Mutant by mutant: a minibinder against a DUF222 domain-containing protein

Target, DUF222 domain-containing protein: MLTALAEELTRMGEADQRASAGALSSDFAEQLAWRRLTARHGDRLGAIMDEHGWPTAALVGEEGARAAWLIAQHADRQLDVQRRALALLEQAVEKGEASVSQLAFLRDRTYVNEGREQPYGTQIAGMTEDGSPVPWPCADPERLDERRAEAGIEPFAAYTARHAPPTPPETEAAEPEPPEAAEPSAPPAR
Starting binder, a 66-residue minibinder: MKTRDEKVEELARKLYKIYGKYLKETEEELVENMKEYDKKMQKKFKKPEVIWLPENLQYLIFMMGI

Here is the predicted structure of the unmutated complex.
Amino acid sequence: MLTALAEELTRMGEADQRASAGALSSDFAEQLAWRRLTARHGDRLGAIMDEHGWPTAALVGEEGARAAWLIAQHADRQLDVQRRALALLEQAVEKGEASVSQLAFLRDRTYVNEGREQPYGTQIAGMTEDGSPVPWPCADPERLDERRAEAGIEPFAAYTARHAPPTPPETEAAEPEPPEAAEPSAPPAR
Amino acid sequence: MKTRDEKVEELARKLYKIYGKYLKETEEELVENMKEYDKKMQKKFKKPEVIWLPENLQYLIFMMGI
């Protein structure tokens, strides 16, 4: 275990989560701060990968490995870093050293950023008029749930049902918790 | 029959009622931002059944890891 690197990655992941509200902000200064933070994290992840390869949980602990994955997910303006991360994470998964579901999410995110159809339907682009989630275009949609199952991701209809918009307020329950197997991020601002 | 901009505006106001306390945008800013983003993405992808969400709303509503 590379203890100093593990601590660094964990701090970066925490900073990413704190700053993620800036991605939600209409304030230009806050949006710029988010973009600058994710760029710094992408640069640092690139250097980490050059020196160590993919930072697996064995190298940096579960929190550190998750942070590295989050940083790669959010490197939307550094596609060279995303592609490098995708290749290394794929190799780590082949060795049984990383999460199959994290690989699926990163592949989808990278493909969408490349303008390609995503294999797993994890990236959401918008809503129907009545507020149901609609994914970015998916490759081979007839076998989408087969690919999701191989990655340990719930069927798309189950995801949609959990994230359907609130109905009229009479008995609307709180939005369901995200599944742990989907693990795209630290718990959202819960 | 509603125009597309009217559909986008209606959805934006529904979303503001639910999520507006988490946004720094005013209701009118949200409506305009969604119309602009939807128009841009509709030209690119031509999916009339989809109202395209700006990235900040994608995170807020579907904060499902990203």
């Amino acid at each position: 275990m590379l203890t100093a690197l593990a601590e660094e990655l964990t701090r970066m992941g925490e900073a990413d989560q704190r700053a993620s509200a800036g991605a939600l902000s209409s304030d230009f200064a806050e949006q710029l701060a988010w973009r600058r933070l994710t760029a710094r994290h992408g640069d640092r992840l690139g250097a980490i990968m050059d020196e160590h390869g993919w930072p697996t949980a064995a190298l940096v602990g579960e929190e550190g490995a998750r942070a590295a994955w989050l940083i790669a997910q959010h490197a939307d303006r550094q596609l060279d870093v995303q592609r490098r991360a995708l290749a290394l994470l794929e190799q780590a998964v082949e060795k049984g050293e990383a999460s199959v579901s994290q690989l699926a999410f990163l592949r989808d995110r990278t493909y969408v950023n490349e303008g390609r159809e995503q294999p797993y339907g994890t990236q959401i682009a918008g809503m129907t008029e009545d507020g149901s989630p609609v994914p970015w275009p998916c490759a081979d949609p007839e076998r989408l749930d087969e690919r999701r199952a191989e990655a340990g991701i719930e069927p798309f209809a189950a995801y949609t049902a959990r994230h359907a918009p609130p109905t009229p307020p009479e008995t609307e329950a709180a939005e369901p918790e995200p599944p742990e197997a989907a693990e795209p991020s630290a718990p959202p601002a819960r | 029959m509603k125009t597309r901009d009217e559909k986008v505006e209606e959805l934006a106001r529904k979303l503001y009622k639910i999520y507006g306390k988490y946004l720094k945008e005013t209701e009118e800013e949200l409506v305009e931002n969604m119309k602009e983003y939807d128009k841009k993405m509709q030209k690119k992808f031509k999916k009339p059944e989809v109202i395209w969400l700006p990235e900040n709303l994608q995170y807020l509503i579907f904060m499902m890891g990203i």

The structures and the binding outcomes described here are all computed from models of the target and binder together; none of them is a measurement.

Is asparagine in place of Leu53 a neutral change as far as predicted binding goes? The baseline, meaning the best design so far, is here the starting binder. Its Leu53 sits in the loop before the third helix. Its backbone hydrogen-bonds to the backbone of the target's Ala125, and its side chain rests against the target's Gly126 and Met127.
Result: No, it's predicted to be detrimental, by a plain margin, and the baseline stands. The model doesn't settle on a clear position for the mutant, so its new contacts can't be read. A likely reason is that asparagine is polar and gives up the greasy contact leucine makes with Met127.

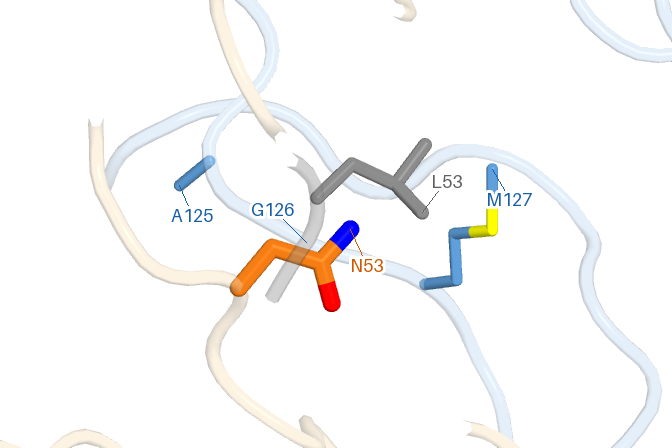
Asparagine in place of the binder's Leu53, near the target's Ala125, Gly126 and Met127, with the old side chain in gray, the new one in orange and the target in blue. Each close-up shows one of several predicted models, with close polar atoms joined by dashes; the text goes by what most predictions agree on, which may be fewer bonds.

Is the variant with tyrosine in place of Leu11 and aspartate in place of Phe62 a poorer predicted binder than the baseline? Leu11, in the first helix, lies against the target's Met127. Phe62, in the third helix, lies against the target's Ile124, Met127, Pro133 and His163.
Result: Yes, a much poorer binder by prediction, and the baseline stands. No trustworthy placement comes out of the model, so the new contacts are unknown. Putting a charged aspartate where a ring met mostly apolar residues probably hurts, but the two mutations came together and the loss can't be divided between them.

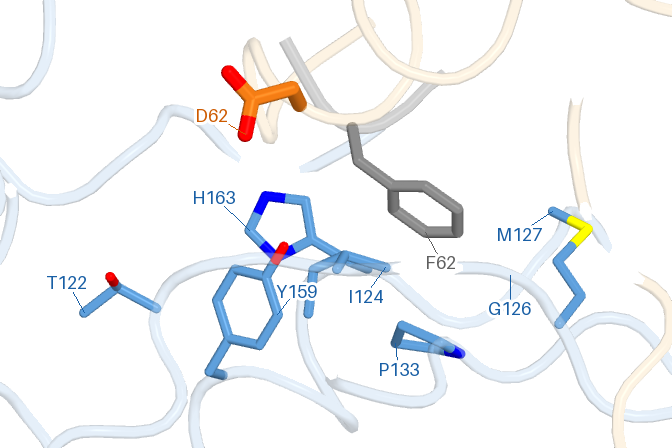
Aspartate in place of the binder's Phe62, laid onto the earlier design's pose, near the target's Ile124, Met127, Pro133 and His163.

I'm planning to introduce arginine in place of Ile51 and phenylalanine in place of Trp52. What happens to predicted binding? Both residues sit in the loop before the third helix. Ile51 pairs backbone to backbone with the target's Met127 and rests against the target's Glu129. Trp52 covers the target's Ala125 and Trp136.
Result: Predicted binding decreases, plainly, and the baseline stands. The mutant's position is uncertain in the model, so there are no new contacts to compare. Arginine's charge could in principle suit Glu129, yet that doesn't rescue the pair. Phenylalanine is aromatic but smaller than tryptophan, so lost coverage may contribute. Neither mutation can be blamed alone.

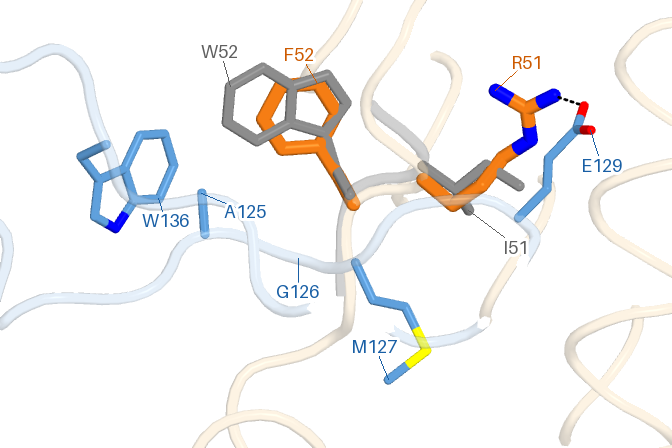
Arginine in place of the binder's Ile51 and phenylalanine in place of Trp52, near the target's Ala125, Met127, Glu129 and Trp136.

Is the pair of histidine in place of Ile51 and tyrosine in place of Leu53 a neutral change as far as predicted binding goes? In the baseline, both residues pair through their backbones with the target, Ile51 with Met127 and Leu53 with Ala125. Their side chains rest against Glu129 and against Gly126 and Met127, respectively.
Result: No, it's predicted to be strongly detrimental, and the baseline stands. Again the model offers no dependable placement. Both replacements are more polar than the residues they displace and differ from them in shape, which may disturb this closely paired stretch. The mutant doesn't show which of the two matters more.

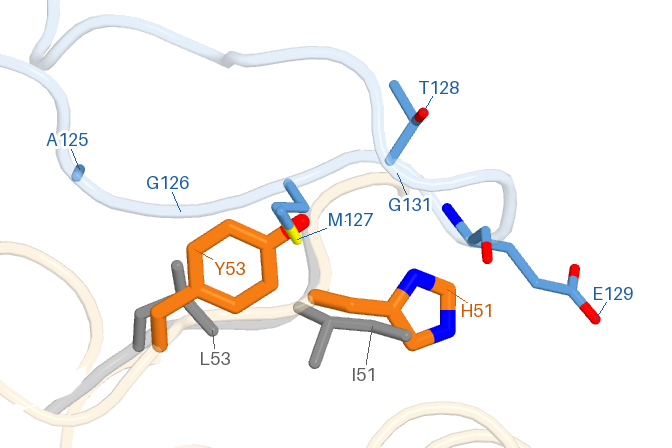
Tyrosine in place of the binder's Leu53 and histidine in place of Ile51, laid onto the earlier design's pose, near the target's Ala125, Gly126, Met127 and Glu129.

Is the variant with valine in place of Trp52 and arginine in place of Gly65 a poorer predicted binder than the baseline? Trp52 covers the target's Ala125 and Trp136. Gly65, in the tail after the third helix, has no steady contact with the target.
Result: Yes, a poorer binder by prediction, and the baseline stands. The mutant's pose is too unsure to read contacts from. Valine has no aromatic ring and much less surface than tryptophan, so weaker cover over Trp136 is a plausible cause. The arginine at 65 may also play a part.

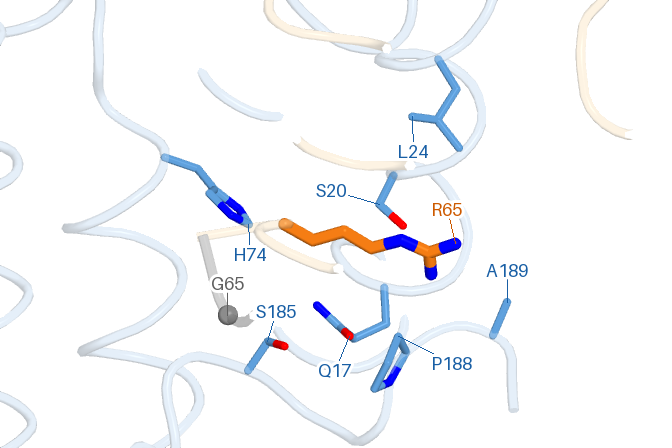
Arginine in place of the binder's Gly65, laid onto the earlier design's pose, near the target's Gln17, Ser20, Leu24, His74 and Ser185.

I'm planning to introduce tyrosine in place of Phe62. What happens to predicted binding? In the baseline, Phe62 lies in the third helix against the target's Ile124, Met127, Pro133 and His163.
Result: Predicted binding increases by a large margin, and this mutant becomes the baseline. The whole pose shifts. Tyr62 now hydrogen-bonds to the target's Gln73 and rests against Phe105, Gln123, Pro187 and Pro188, while the binder's Glu55 is no longer close to the like-charged Asp76. Tyrosine keeps the aromatic ring and adds a hydroxyl, which probably helps it settle in a site with both polar and apolar neighbors.

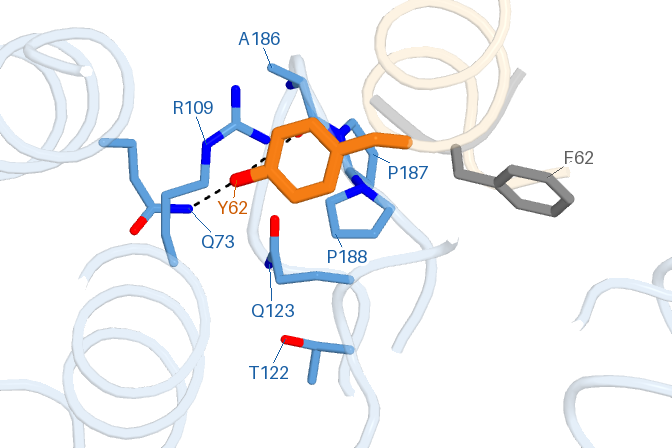
Tyrosine in place of the binder's Phe62, with the old binder laid onto the new pose, near the target's Gln73, Gln123, Pro187 and Pro188.

Is the pair of leucine in place of Tyr59 and glutamine in place of Met63 a neutral change as far as predicted binding goes? Both positions are in the third helix. In the new baseline, Tyr59 lies against the target's Ser20, Ala23, Leu24, Trp34 and His74, while Met63 only grazes Ser20 and Pro188.
Result: No, it's predicted to be detrimental, by a plain margin, and the baseline stands. The pose moves. Leu59 keeps only His74, Gln63 makes slight contact with Gln17, and the binder's Asn56 loses its hydrogen bond to the backbone of Leu24. The smaller, non-aromatic leucine likely covers less of the target, though the glutamine could share the blame.

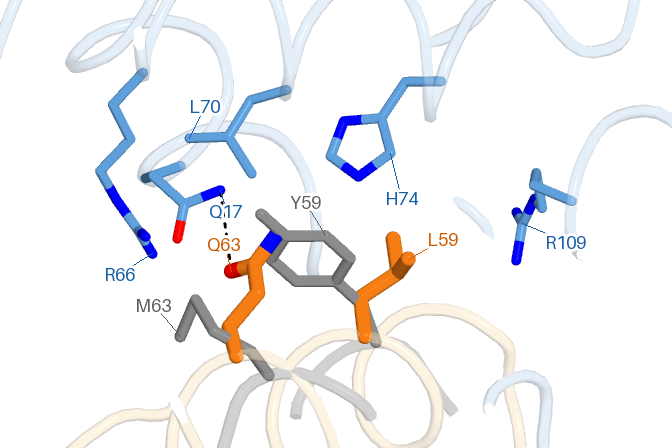
Leucine in place of the binder's Tyr59 and glutamine in place of Met63, with the old binder laid onto the new pose, near the target's Gln17, Leu70 and His74.

Is the variant with asparagine in place of Leu11 and methionine in place of Asn56 a poorer predicted binder than the baseline? Leu11 lies against the target's Met127. Asn56, at the start of the third helix, rests on the target's Leu24 and hydrogen-bonds to its backbone.
Result: Yes, a much poorer binder by prediction, and the baseline stands. The model can't place this mutant with any certainty. The swap puts a polar group against Met127 and removes the amide that held Leu24's backbone, so both mutations may cost something, in unknown shares.

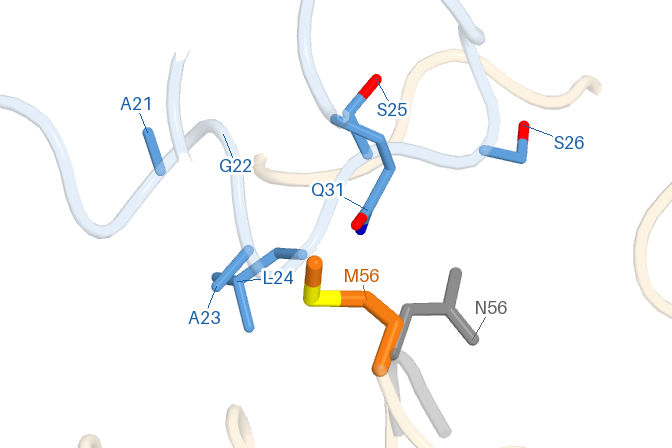
Methionine in place of the binder's Asn56, laid onto the earlier design's pose, near the target's Ala23, Leu24, Ser25 and Gln31.

I'm planning to introduce isoleucine in place of Leu15 and phenylalanine in place of Ile61. What happens to predicted binding? Leu15 is in the first helix and Ile61 in the third, and both lie against the target's Met127.
Result: Predicted binding increases, plainly, and this mutant becomes the baseline. Ile15 and Phe61 both still meet Met127. The pose shifts, and the binder's Tyr59 gains a hydrogen bond to Asp76 but leaves Leu24. Phenylalanine offers a larger apolar surface than isoleucine, which may be part of the gain, but the two mutations aren't separated.

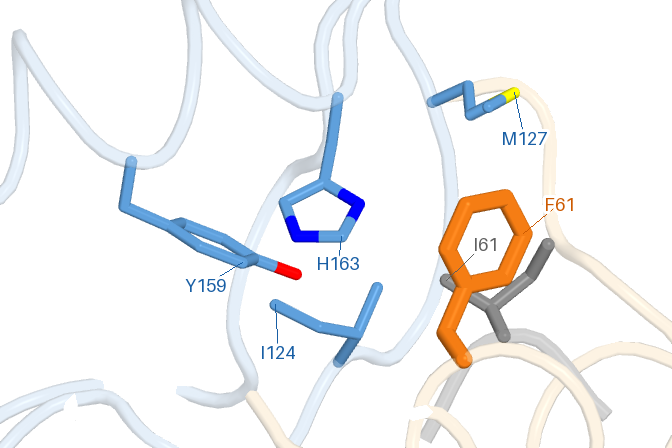
Phenylalanine in place of the binder's Ile61, near the target's Ile124, Met127, Tyr159 and His163.

Is the pair of phenylalanine in place of Tyr19 and phenylalanine in place of Gly65 a neutral change as far as predicted binding goes? In this baseline Tyr19, in the first helix, has no steady contact with the target. Gly65, in the tail, hydrogen-bonds through its backbone to the target's Glu183.
Result: No, it's predicted to be detrimental, by a plain margin, and the baseline stands. Phe19 still has no steady contact. Phe65 rests against Tyr159 and His163, and the binder's Ile66 picks up Trp69 and Phe105, but the backbone bond to Glu183 is gone. The added contacts don't explain the loss.

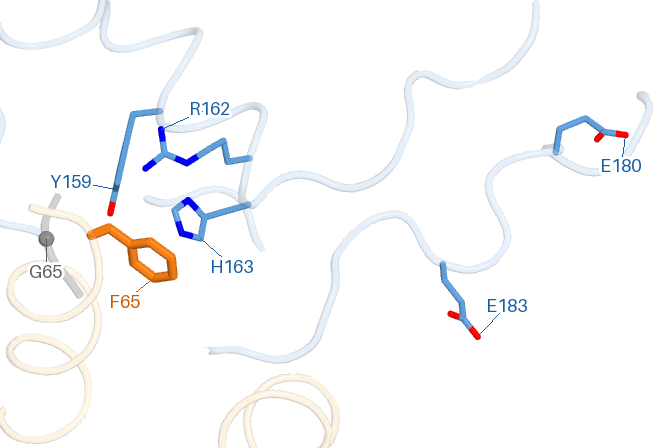
Phenylalanine in place of the binder's Gly65, near the target's Tyr159, His163 and Glu183.

Is the variant with methionine in place of Leu60 and tyrosine in place of Met64 a poorer predicted binder than the baseline? Leu60, in the third helix, lies against the target's Leu24. Met64, just after that helix, makes only slight contact with Glu183.
Result: No, it is a better binder by prediction, by a plain margin, and it becomes the baseline. The new side chains themselves do little: Met60 lightly meets Leu24, Met127 and Pro166, and Tyr64 grazes Pro176. With the shifted pose, however, the binder's Tyr19 reaches Pro166, Glu25 reaches Ser26 and Leu53 rests on Met127. The benefit may therefore be indirect, and it belongs to the pair.

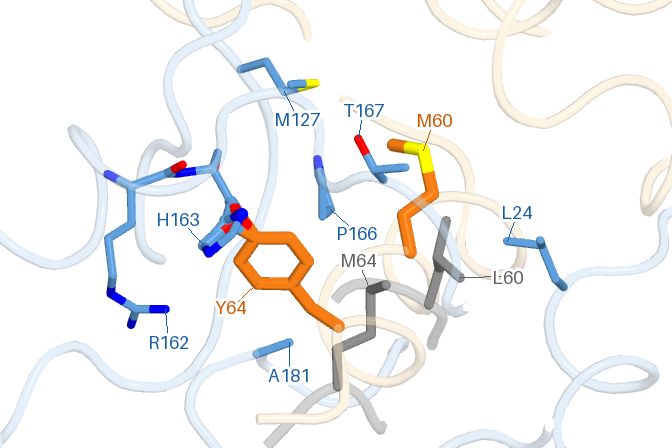
Tyrosine in place of the binder's Met64 and methionine in place of Leu60, near the target's Leu24, Met127, His163 and Pro166.

I'm planning to introduce glutamine in place of Met63 and arginine in place of Tyr64. What happens to predicted binding? Met63 now rests on the target's Ser20, and Tyr64 grazes Pro176.
Result: Predicted binding decreases, plainly, and the baseline stands. Gln63 has no steady contact. Arg64 lies against Glu172 and hydrogen-bonds through its backbone to Gln17, and the binder's Tyr19 gains contacts with Thr167 and Pro169. On paper these look like gains, so the contacts don't account for the result beyond the lost touch on Ser20.

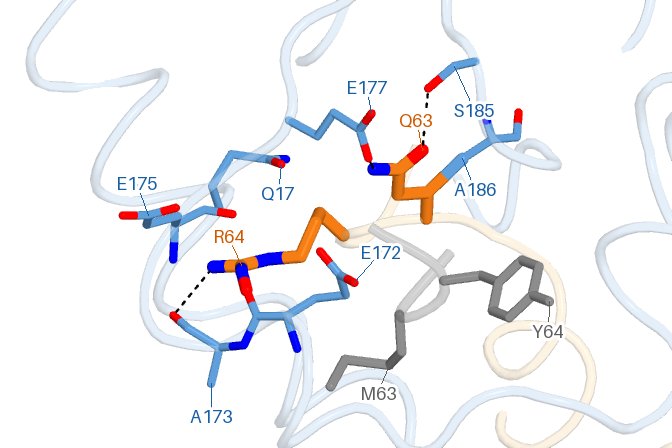
Arginine in place of the binder's Tyr64 and glutamine in place of Met63, with the old binder laid onto the new pose, near the target's Gln17, Glu172 and Glu175.

Is lysine in place of Ile18 a neutral change as far as predicted binding goes? Ile18, in the first helix, lies against the target's Pro165 and Pro168.
Result: Yes, about neutral by prediction, and the baseline is kept. Lys18 gives up the prolines and hydrogen-bonds to the backbone of His163. The pose shifts, with the binder's Tyr59 gaining His74 while Tyr19 leaves Pro166 and Leu53 leaves Met127. A polar contact seems to make up for a lost apolar one.

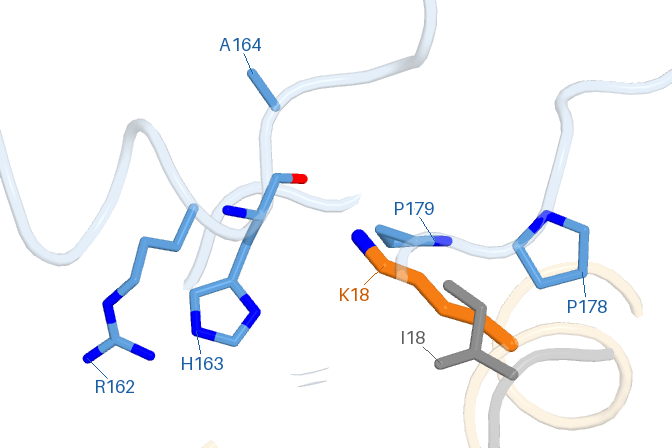
Lysine in place of the binder's Ile18, with the old binder laid onto the new pose, near the target's Arg162, His163 and Ala164.

Is the variant with leucine in place of Glu55 a poorer predicted binder than the baseline? Glu55, at the start of the third helix, forms salt bridges with the target's Arg35 and Arg77.
Result: Yes, a much poorer binder by prediction, and the baseline stands. Leu55 rests against Arg190 instead, and the binder's Ile18 and Tyr19 lose proline contacts. Leucine carries no charge, so the likeliest reason is that two arginines lose their partner.

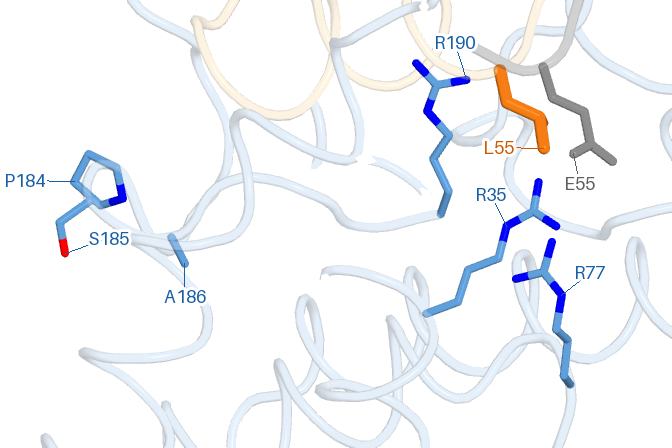
Leucine in place of the binder's Glu55, near the target's Arg35, Arg77 and Arg190.

I'm planning to introduce glutamate in place of Tyr64. What happens to predicted binding? Tyr64 still makes only light contact with the target's Pro176.
Result: Predicted binding decreases, plainly, and the baseline stands. Glu64 lightly meets a scattered group that includes Phe105, His163, Glu183 and Arg190, and the binder's Phe61 loses Pro133. Placing a negative charge close to Glu183 may be unfavorable, even with Arg190 nearby.

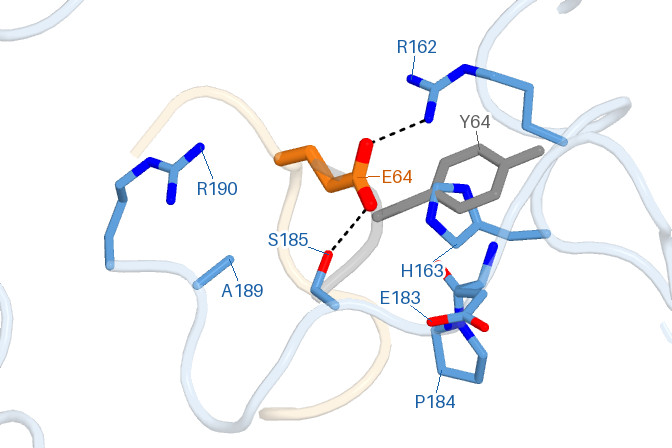
Glutamate in place of the binder's Tyr64, with the old binder laid onto the new pose, near the target's His163, Glu183, Ser185 and Arg190.

Is tyrosine in place of Glu55 a neutral change as far as predicted binding goes? In the baseline, Glu55 still bridges the target's Arg35 and Arg77.
Result: No, it's predicted to be strongly detrimental, and the baseline stands. Tyr55 rests against Pro187 and Arg190, and the binder's Tyr19 leaves Pro166. Tyrosine brings a large ring but no negative charge, so it probably can't replace the salt bridges.

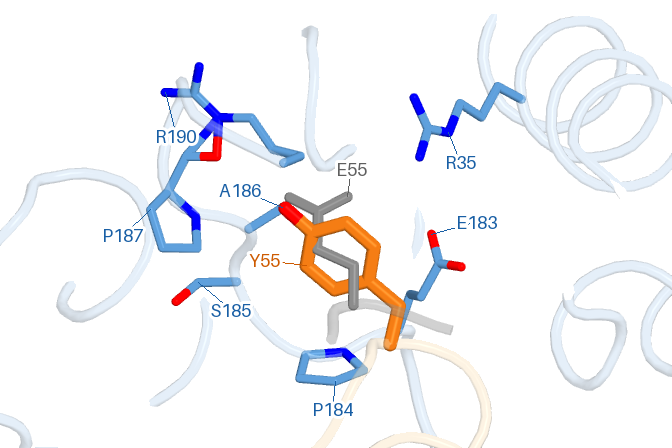
Tyrosine in place of the binder's Glu55, near the target's Arg35, Pro187 and Arg190.

The overall best is therefore the mutant that brought in Met60 and Tyr64, on top of Tyr62, Ile15 and Phe61. It is predicted to bind far better than the starting binder.

Final binder: MKTRDEKVEELARKIYKIYGKYLKETEEELVENMKEYDKKMQKKFKKPEVIWLPENLQYMFYMYGI

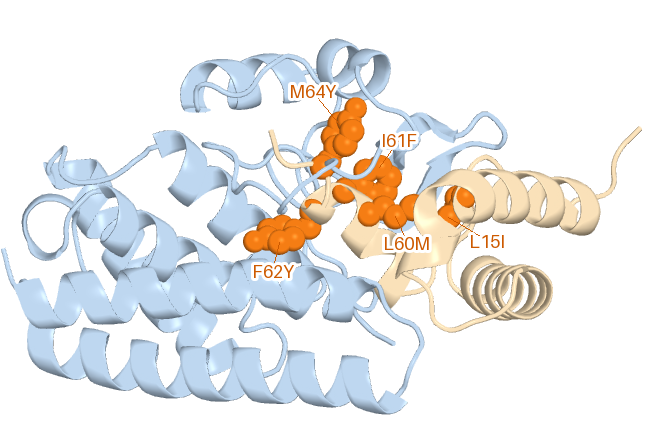
The whole final complex, with the target in pale blue, the binder in pale orange and the side chains that differ from the start as orange spheres.

What does this target want from a binder, as far as the predictions go? First, they favor an apolar stretch from Val50 to Leu53, laid along the target's Ala125 to Glu129, with Trp52 covering Trp136. Asparagine at 53 is costly by itself. Every other mutation tried at 51, 52 or 53 also sits in a losing mutant, though always with a partner. Avoid polar or undersized side chains here.

Second, they favor a negative charge at 55, facing Arg35 and Arg77. This is the clearest lesson, since leucine and tyrosine each fail badly on their own.

Third, they favor apolar side chains around Met127. Leu11 is best left alone, as both of its replacements fall in much poorer pairs, and Phe61 arrives in a winning pair with Ile15. At 62, tyrosine alone beats phenylalanine by a wide margin, while aspartate appears in a much poorer pair. In the final model Tyr62 has no lasting contact, so its benefit isn't fully explained.

Fourth, keep Asn56 for the backbone of Leu24, and Tyr59 and Met63 for the surface around Ser20 and Leu24. The evidence for these three comes only from paired mutations. Tyrosine suits 64 better than glutamate does, and Gly65 has no replacement in a winning mutant. Position 18 is more forgiving, accepting isoleucine or lysine about equally.

Lastly, the final model leaves the binder's Glu10 near the target's Glu129, and Lys40 near Arg190. These like charges are untested, and they are reasonable places to look next.